The target is the protein component of ribonuclease P from Rhodobacterales: MTPPPDDPAPMRADASPAASSCPLPRIETLRRRPDFLAAARADKQGTASMLVQARPRADGTSTVRVGFTCSKKIGNAVTRNRAKRRLRAAAREVLSVHARPGLDYVLIGKPGATVTRPFDALTGDLRQALDRLHGRMNGRR

The starting design is a 67-residue minibinder: QGRYSEVEDDANSEDIEWYIEVQAEIYKEVGINILIFRRPDGSIVRVNFSIEGDKVIMEFEELPAEQ

Co-folded model of the target and the binder:
């Protein structure tokens, strides 16, 4: 006599937009000069389109903050504004998933590439920089 | 004391010069006057810089990979 049929496998999770099982960090804008100065001392990772600074605050808060620097030498005002918009858009897309709680990030534009790289390459550069920066921080907190 | 800072980047010399020109005022304010760029092949570019008036003066030293 064969055993009764197995119970149905557990139902597949609902295919509706899957909520992340991890809370997303709150992301605020870094605004104050002392915070930019502190980030300048922190670990740095360059990419083809930007340089990224990552500073653990060690202040007990989990908020992520991100600042943007585009020098007057990147180009005229139109070019600088476009570079900042592209860096902000890349930050919104990438940091919401890949940021580490309690860190300050500063994204620094590079001439030409910040404005001209395809957006998917720009976000890829930021992800790669975060992977490398966070890898160097592992084993601390 | 943070007289130097390290950057991992496969940057060419032109990108390094531009980056230092952009950031020199901030680095000077935090007491950094040497940047060390580490390339993926293990070679480094050490740049000692200073600000004289409106100009950033740079001295490049290229060092081969240590292995």
């Amino acid at each position: 006599m064969t055993p009764p049929p197995d119970d149905p496998a557990p139902m597949r999770a609902d295919a509706s937009p899957a909520a992340s099982s991890c809370p997303l960090p709150r992301i605020e804008t870094l605004r104050r000069r002392p915070d930019f100065l502190a980030a300048a001392r922190a670990d740095k990772q360059g990419t083809a389109s930007m340089l990224v600074q990552a500073r653990p605050r060690a202040d007990g808060t989990s908020t992520v903050r991100v600042g943007f620097t585009c020098s007057k030498k990147i180009g005229n005002a139109v070019t600088r504004n476009r570079a900042k918009r592209r860096l902000r858009a890349a930050a919104r897309e990438v940091l919401s998933v890949h940021a580490r709680p309690g860190l300050d990030y500063v994204l620094i534009g590079k001439p030409g590439a910040t404005v001209t790289r395809p957006f998917d390459a720009l976000t890829g550069d930021l992800r790669q920089a975060l992977d490398r920066l966070h890898g160097r921080m592992n084993g601390r907190r | 004391q943070g007289r130097y800072s390290e950057v991992e980047d496969d940057a060419n010399s032109e990108d390094i010069e531009w980056y230092i020109e952009v950031q020199a005022e901030i680095y000077k304010e935090v007491g950094i006057n040497i940047l060390i760029f580490r390339r993926p092949d293990g070679s480094i570019v050490r740049v000692n810089f200073s600000i004289e008036g409106d100009k950033v003066i740079m001295e490049f030293e290229e060092l081969p990979a240590e292995q």

The site combines an exposed target strand, Lys44 to Gly46, with a neighboring sheet face and a helix bearing Arg33, Leu37 and Arg41. The binder meets it with its first strand and first helix. Every structure and outcome here comes from computational prediction, and none is measured. All substitutions are in the binder, and each mutant is compared with the baseline, the best design up to that point.

What happens with Val7 to Ala and Glu21 to Tyr? Val7, on the strand, rests against target Lys44 and Leu51, while Glu21, on the helix, forms a salt bridge with target Lys73. The mutant underperforms in silico and has no reliably predicted binding mode. Lost nonpolar bulk and a lost charge pair could both contribute.

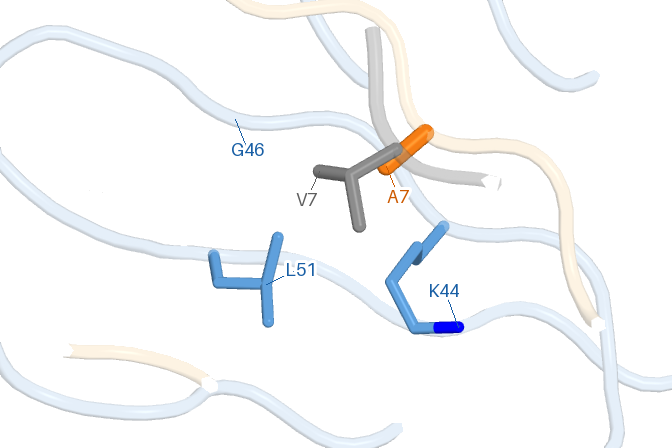
Val7 to Ala near target Lys44, Gly46 and Leu51, with the old side chain gray, the new one orange and target residues blue. Each close-up shows one of several predicted models, with close polar atoms joined by dashes; the text follows the consensus of the predictions, so the two can differ.

How about Glu6 to Asp with Val30 to Gln? Glu6 grazes target Lys44 from the strand, and Val30, late in the helix, sits against target Leu37 and Arg41. This pair underperforms in silico, leaving the binder's placement uncertain. A polar amide may be a poor partner for leucine and the aliphatic stem of arginine.

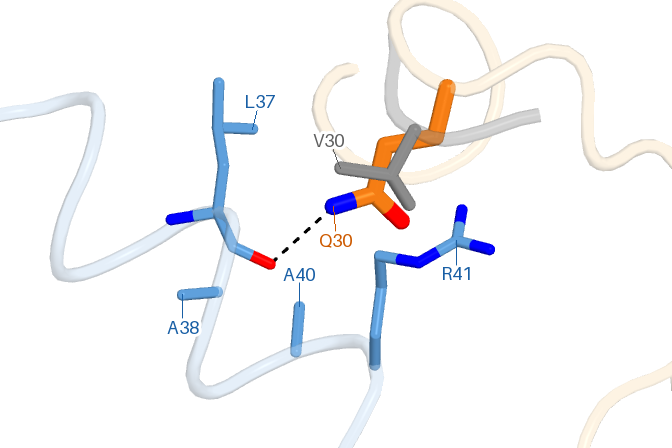
Val30 to Gln beside target Leu37, Ala40 and Arg41.

What follows from Ser5 to Glu and Asp9 to Tyr, both on the strand? Ser5 hydrogen-bonds to target Lys44, and Asp9 lies against target Gly46. In silico, the mutant underperforms the baseline. No dependable complex emerges, so contacts cannot tell us why.

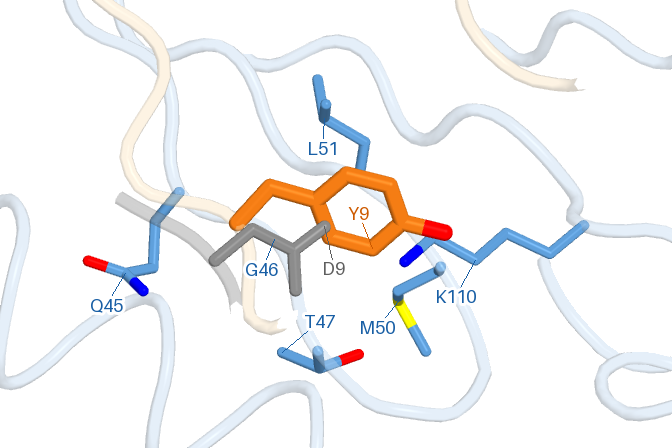
Asp9 to Tyr, overlaid on the earlier design's pose, near target Gly46, Thr47 and Lys110.

What if the helix takes Val22 to Ala and Val30 to Leu? Val22 touches target Ser71, and Val30 meets target Leu37 and Arg41. This mutant outperforms the start by a wide margin in silico and becomes the baseline. Both positions keep their partners, while binder Trp18, Tyr19 and Ile26 gain contacts with target Leu51, Gln53 and Phe36, respectively, and binder Gln23 and Tyr27 lose some packing. Leucine may fill its patch better, or alanine may let the helix settle differently.

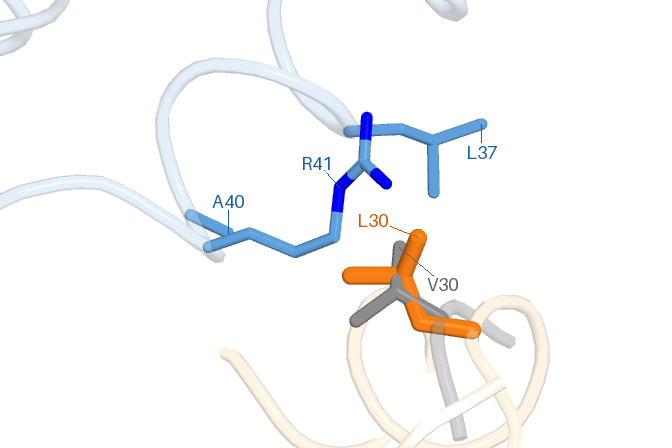
Val30 to Leu against target Leu37, Ala40 and Arg41.

How does the helix respond to Trp18 to Gln and Gln23 to Asn? Trp18 lies across target Leu51 and the stretch from Ile108 to Pro111, and Gln23 hydrogen-bonds to target Gln53. The result greatly underperforms in silico, with no trustworthy placement. Glutamine probably cannot cover the surface that an indole ring does, and asparagine may fall short of the hydrogen bond.

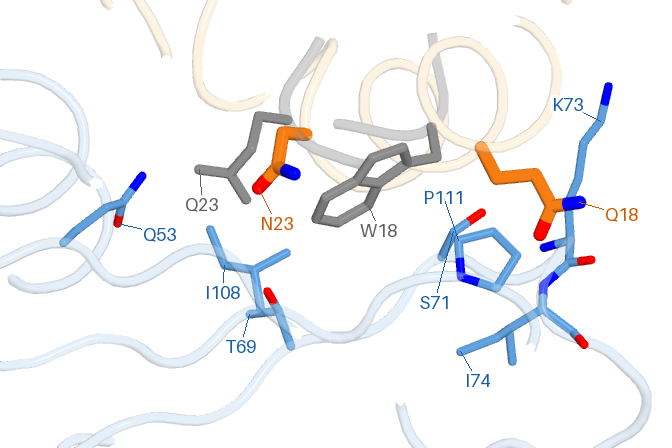
Trp18 to Gln and Gln23 to Asn, with target Gln53, Ser71, Ile108 and Pro111.

What do you expect from Ala11 to Val and Glu21 to Asn? Ala11 is a loop residue without a steady partner, and Glu21 pairs with target Lys73. The mutant underperforms heavily in silico. Val11 makes no lasting contact, Asn21 touches the lysine without a salt bridge, and binder Ala22 slips off target Ser71. The missing charge is a likely cause, though a loop effect cannot be excluded.

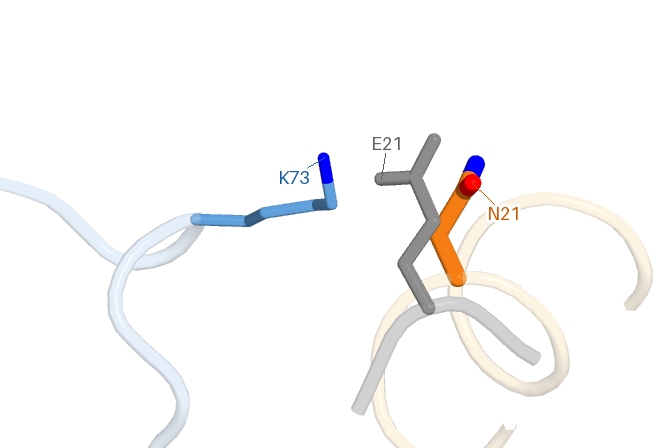
Glu21 to Asn beside target Lys73.

What about Ser5 to Val, Glu8 to Tyr, Ala22 to His and Ser43 to Thr together? Ser5 hydrogen-bonds to target Lys44, while Glu8 pairs its backbone with the target strand and leans on target Arg136. Ala22 touches target Ser71, and Ser43, on the third strand, has no regular contact. The combination outperforms the baseline in silico and replaces it. His22 hydrogen-bonds to target Thr69 and nestles against target Cys70, Ser71 and Ile108. Tyr8 preserves the glutamate's contacts, Val5 rests on the lysine, and Thr43 stays uninvolved. The histidine's wider reach may outweigh contacts lost elsewhere on the helix, but its effect is not isolated.

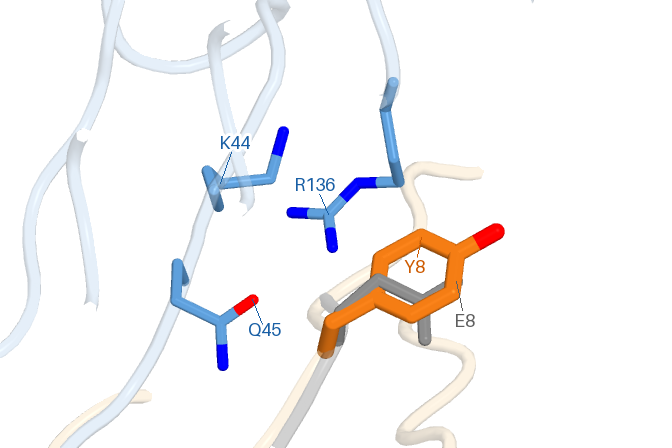
Glu8 to Tyr alongside target Lys44, Gln45 and Arg136.

Where do Glu6 to Gln, Tyr19 to Leu, Tyr27 to Thr and Glu29 to Met lead? Glu6 brushes target Lys44. On the helix, Tyr19 contacts target Leu51 and hydrogen-bonds to target Gln53, Tyr27 bonds to the backbone of target Ala40, and Glu29 pairs with target Arg33. In silico this mutant underperforms severely, and its position is unresolved. Removing both tyrosines and the acid plausibly strips away polar contacts that align the helix.

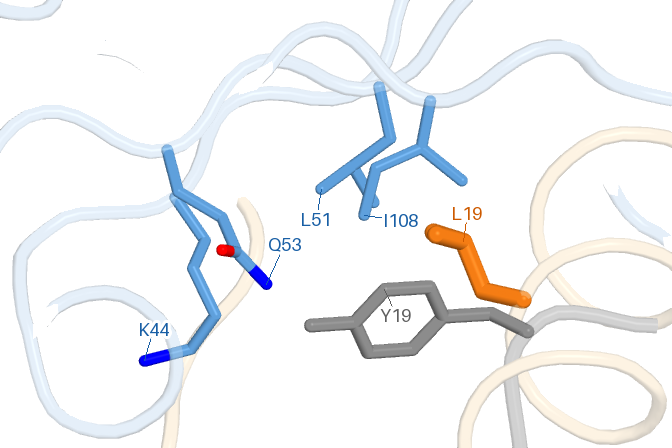
Tyr19 to Leu, overlaid on the earlier design's pose, near target Leu51, Gln53 and Ile108.

How would you rank Val5 to Glu, Tyr8 to Glu, His22 to Ala and Gln23 to Glu? Val5 and Tyr8 line the target strand, His22 bonds to target Thr69, and Gln23 skims target Ala40, Gln53 and Ile108. The set underperforms by a large margin in silico and yields no convincing complex. Since Glu8 and Ala22 belong to an earlier baseline, suspicion falls more on the acids at positions 5 and 23.

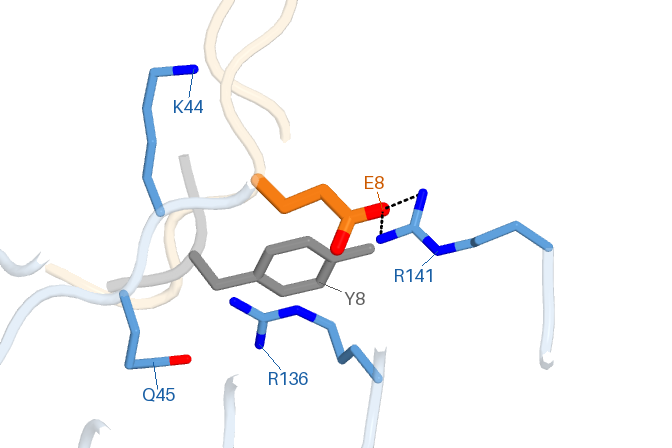
Tyr8 to Glu with target Lys44, Gln45 and Arg136.

And Val7 to Met, Tyr8 to Glu, Gln23 to Phe and Met58 to Tyr? Val7 touches target Lys44, Tyr8 leans on target Arg136, Gln23 makes only glancing contact, and Met58, on the fourth strand, has no steady partner. The mutant greatly underperforms in silico. Met7 and Phe23 reach target Leu51, and Glu8 forms salt bridges with target Arg132 and Arg136. However, Glu8 lacks the backbone pairing with target Lys44, and binder Tyr19 and His22 lose their hydrogen bonds to target Gln53 and Thr69. The new contacts seem not to repay those losses.

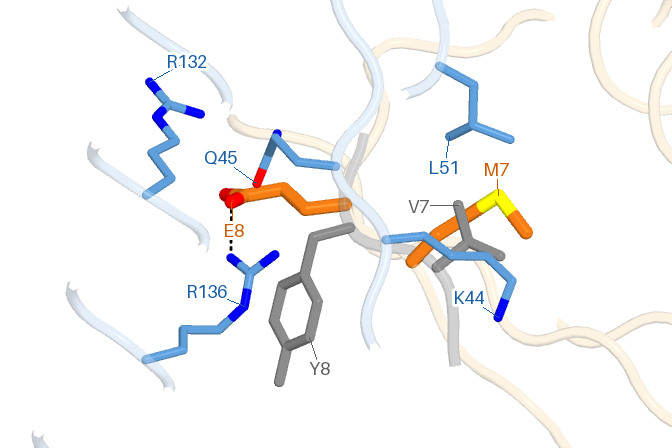
Tyr8 to Glu and Val7 to Met among target Lys44, Leu51, Arg132 and Arg136.

What comes of Glu29 to Gln with Ile32 to Tyr? Glu29 forms a salt bridge with target Arg33, and Ile32, in the loop after the helix, just reaches target Arg41. The pair underperforms in silico. Gln29 hydrogen-bonds to the same arginine, and Tyr32 lies against target Arg41, suggesting that extra packing does not make up for the missing charge.

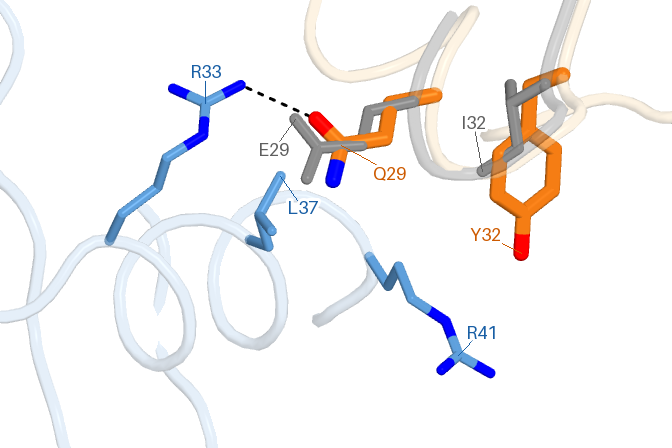
Glu29 to Gln and Ile32 to Tyr near target Arg33, Leu37 and Arg41.

What of Glu6 to Asn with Glu29 to Arg? Glu6 has only light contact with target Lys44, while Glu29 meets target Arg33 and Leu37. Here the mutant underperforms sharply in silico and cannot be placed with confidence. Repulsion between the new arginine and target Arg33 is a reasonable inference.

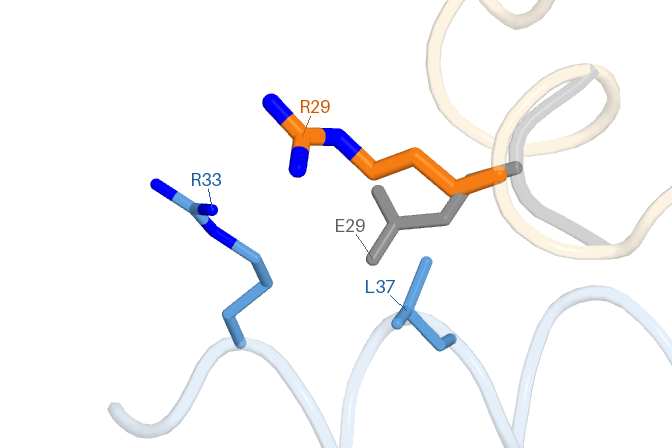
Glu29 to Arg beside target Arg33 and Leu37.

How do Asp9 to Gln, Glu21 to Asp, Glu29 to Asn and Leu30 to Tyr fare? Asp9 skims the target strand, the glutamates pair with target Lys73 and Arg33, and Leu30 sits on target Leu37 and Arg41. Together they greatly underperform in silico, with no well-defined binding mode. Shorter side chains may miss their charged partners, and tyrosine may crowd the leucine's patch.

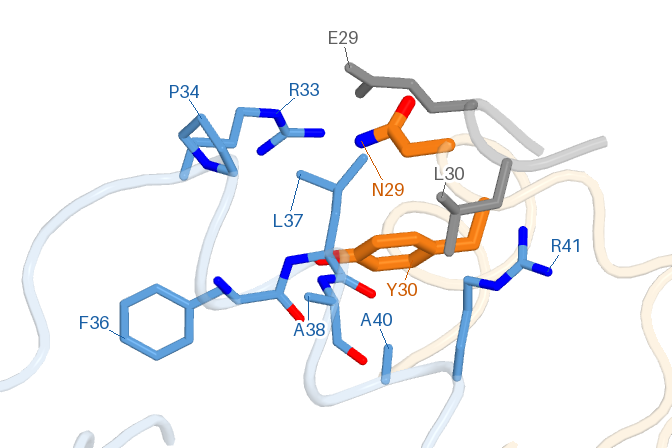
Leu30 to Tyr and Glu29 to Asn, overlaid on the earlier design's pose, near target Arg33, Leu37 and Arg41.

What would Tyr8 to Ile and Ile26 to Glu do? Tyr8 pairs with the target strand, and Ile26, on the helix, touches target Leu37. In silico, the mutant underperforms by a wide margin. The binder adopts a different pose, with Ile8 against target Arg32 and Glu26 paired with target Lys84 and Arg88. An acid at a nonpolar contact may favor relocation to another basic patch.

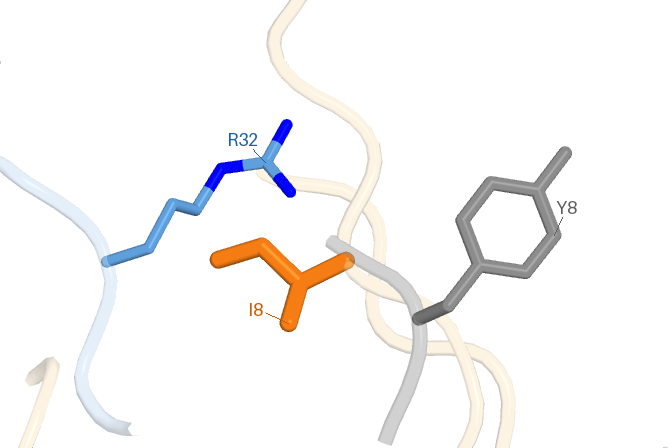
Tyr8 to Ile near target Arg32, with the old binder overlaid on the new pose.

What about the strand neighbors, Val7 to Phe and Tyr8 to Glu? Val7 rests on target Lys44, and Tyr8 hydrogen-bonds along target Lys44 to Gly46. This mutant underperforms heavily in silico. Phe7 still touches the lysine, but Glu8 trades the strand pairing for salt bridges with target Arg136 and Arg140. Glu8 pairs fully in earlier baselines containing Val7, so added bulk next door may help displace it.

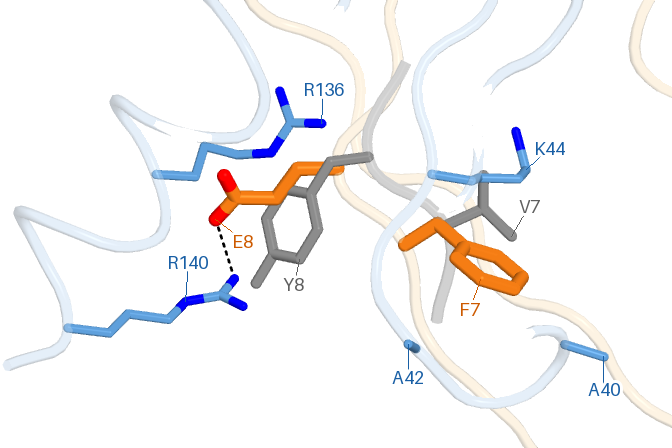
Tyr8 to Glu and Val7 to Phe near target Lys44, Arg136 and Arg140, with the old binder overlaid on the new pose.

How does the strand take Val5 to Lys and Glu6 to Leu? Both original residues touch target Lys44, Glu6 only faintly. The mutant underperforms severely in silico, and no reliable arrangement appears. Adding a positive charge while removing a negative one probably suits this basic surface poorly.

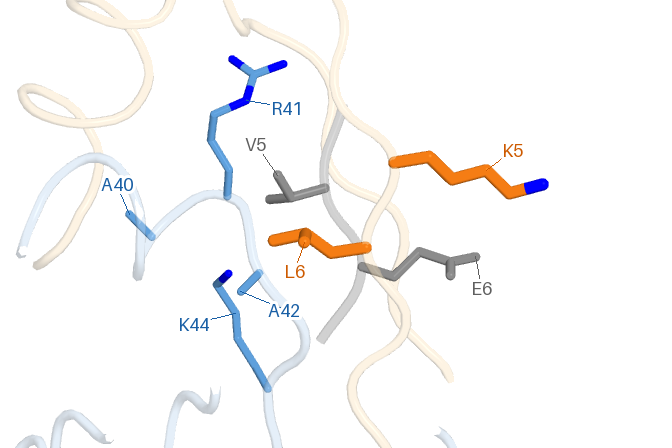
Val5 to Lys and Glu6 to Leu near target Arg41, Ala42 and Lys44.

What is your guess for Tyr8 to Glu, Asp10 to Glu, Glu21 to Asp and Leu30 to Lys? Tyr8 lines the target strand, loop residue Asp10 pairs with target Arg132, Glu21 pairs with target Lys73, and Leu30 covers target Leu37 and Arg41. The set greatly underperforms in silico, its docking uncertain. Lysine beside an arginine is one suspect, and the altered reach of the acids is another.

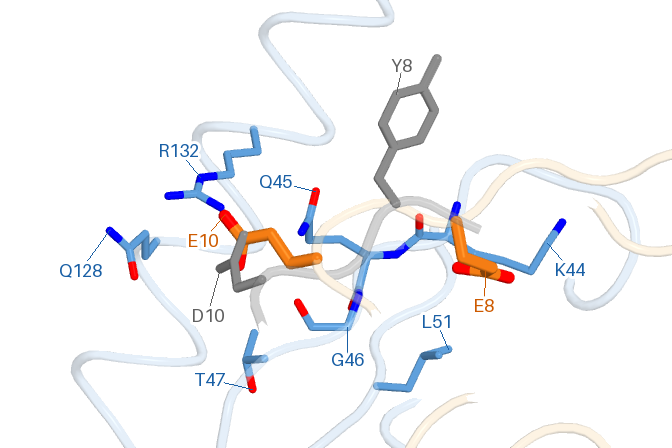
Tyr8 to Glu and Asp10 to Glu, overlaid on the earlier design's pose, near target Lys44, Gly46 and Arg132.

What results from Val5 to Ser and Ser13 to Arg? Val5 lies against target Lys44, and Ser13, early in the helix, has no steady partner. The mutant outperforms the baseline in silico, and both substitutions are kept. Ser5 and the backbone of Glu6 hydrogen-bond to target Lys44, and Asp9 gains a salt bridge with target Lys110, though His22 leaves target Ile108. Arg13 makes no lasting contact, so serine offers the more direct explanation, but an indirect effect of arginine remains possible.

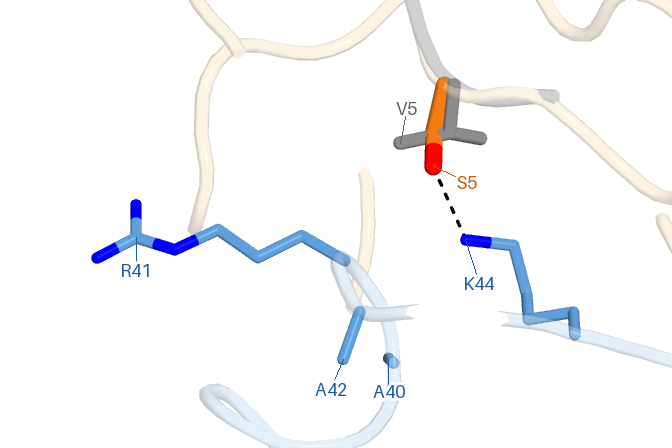
Val5 to Ser near target Arg41, Ala42 and Lys44.

This last mutant is the best overall and far outperforms the start in silico, with a confidently predicted interface. It carries Glu8 to Tyr, Ser13 to Arg, Val22 to His, Val30 to Leu and Ser43 to Thr.

Its sequence is: QGRYSEVYDDANREDIEWYIEHQAEIYKELGINILIFRRPDGTIVRVNFSIEGDKVIMEFEELPAEQ

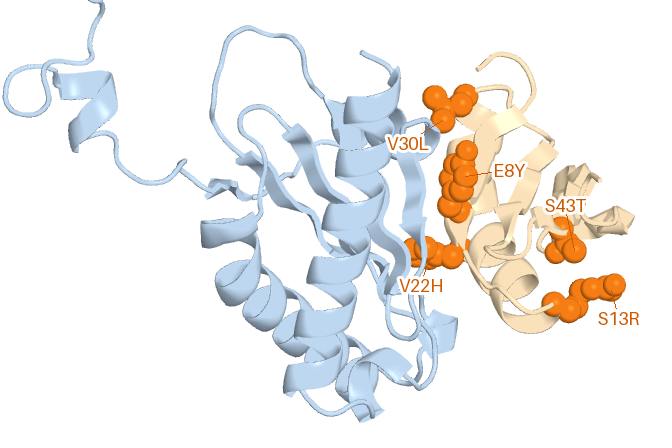
The whole final complex, with the target pale blue, the binder pale orange and side chains that differ from the start as orange spheres.

So what does this target want? The predictions favor a binder strand whose backbone pairs with target Lys44 to Gly46, with a small hydrogen-bonding serine at position 5, a compact valine at 7 and tyrosine at 8. On the helix, they favor a broad aromatic Trp18 against target Ile108 to Pro111, and rings that can also hydrogen-bond at 19, 22 and 27, facing target Gln53, Thr69 and Ala40. Aliphatic Ile26 and Leu30 cover target Leu37, while glutamates at 21 and 29 reach target Lys73 and Arg33.

Because the substitutions come in groups, each single preference is an inference. Taken together, the predictions argue against neutralizing or shortening those glutamates, putting polar groups at 26 or 30, enlarging position 7, or placing positive charge next to target Arg33 or Lys44. Nor do they reward acids everywhere on this basic surface: mutants that gain salt bridges while giving up backbone pairing underperform in silico.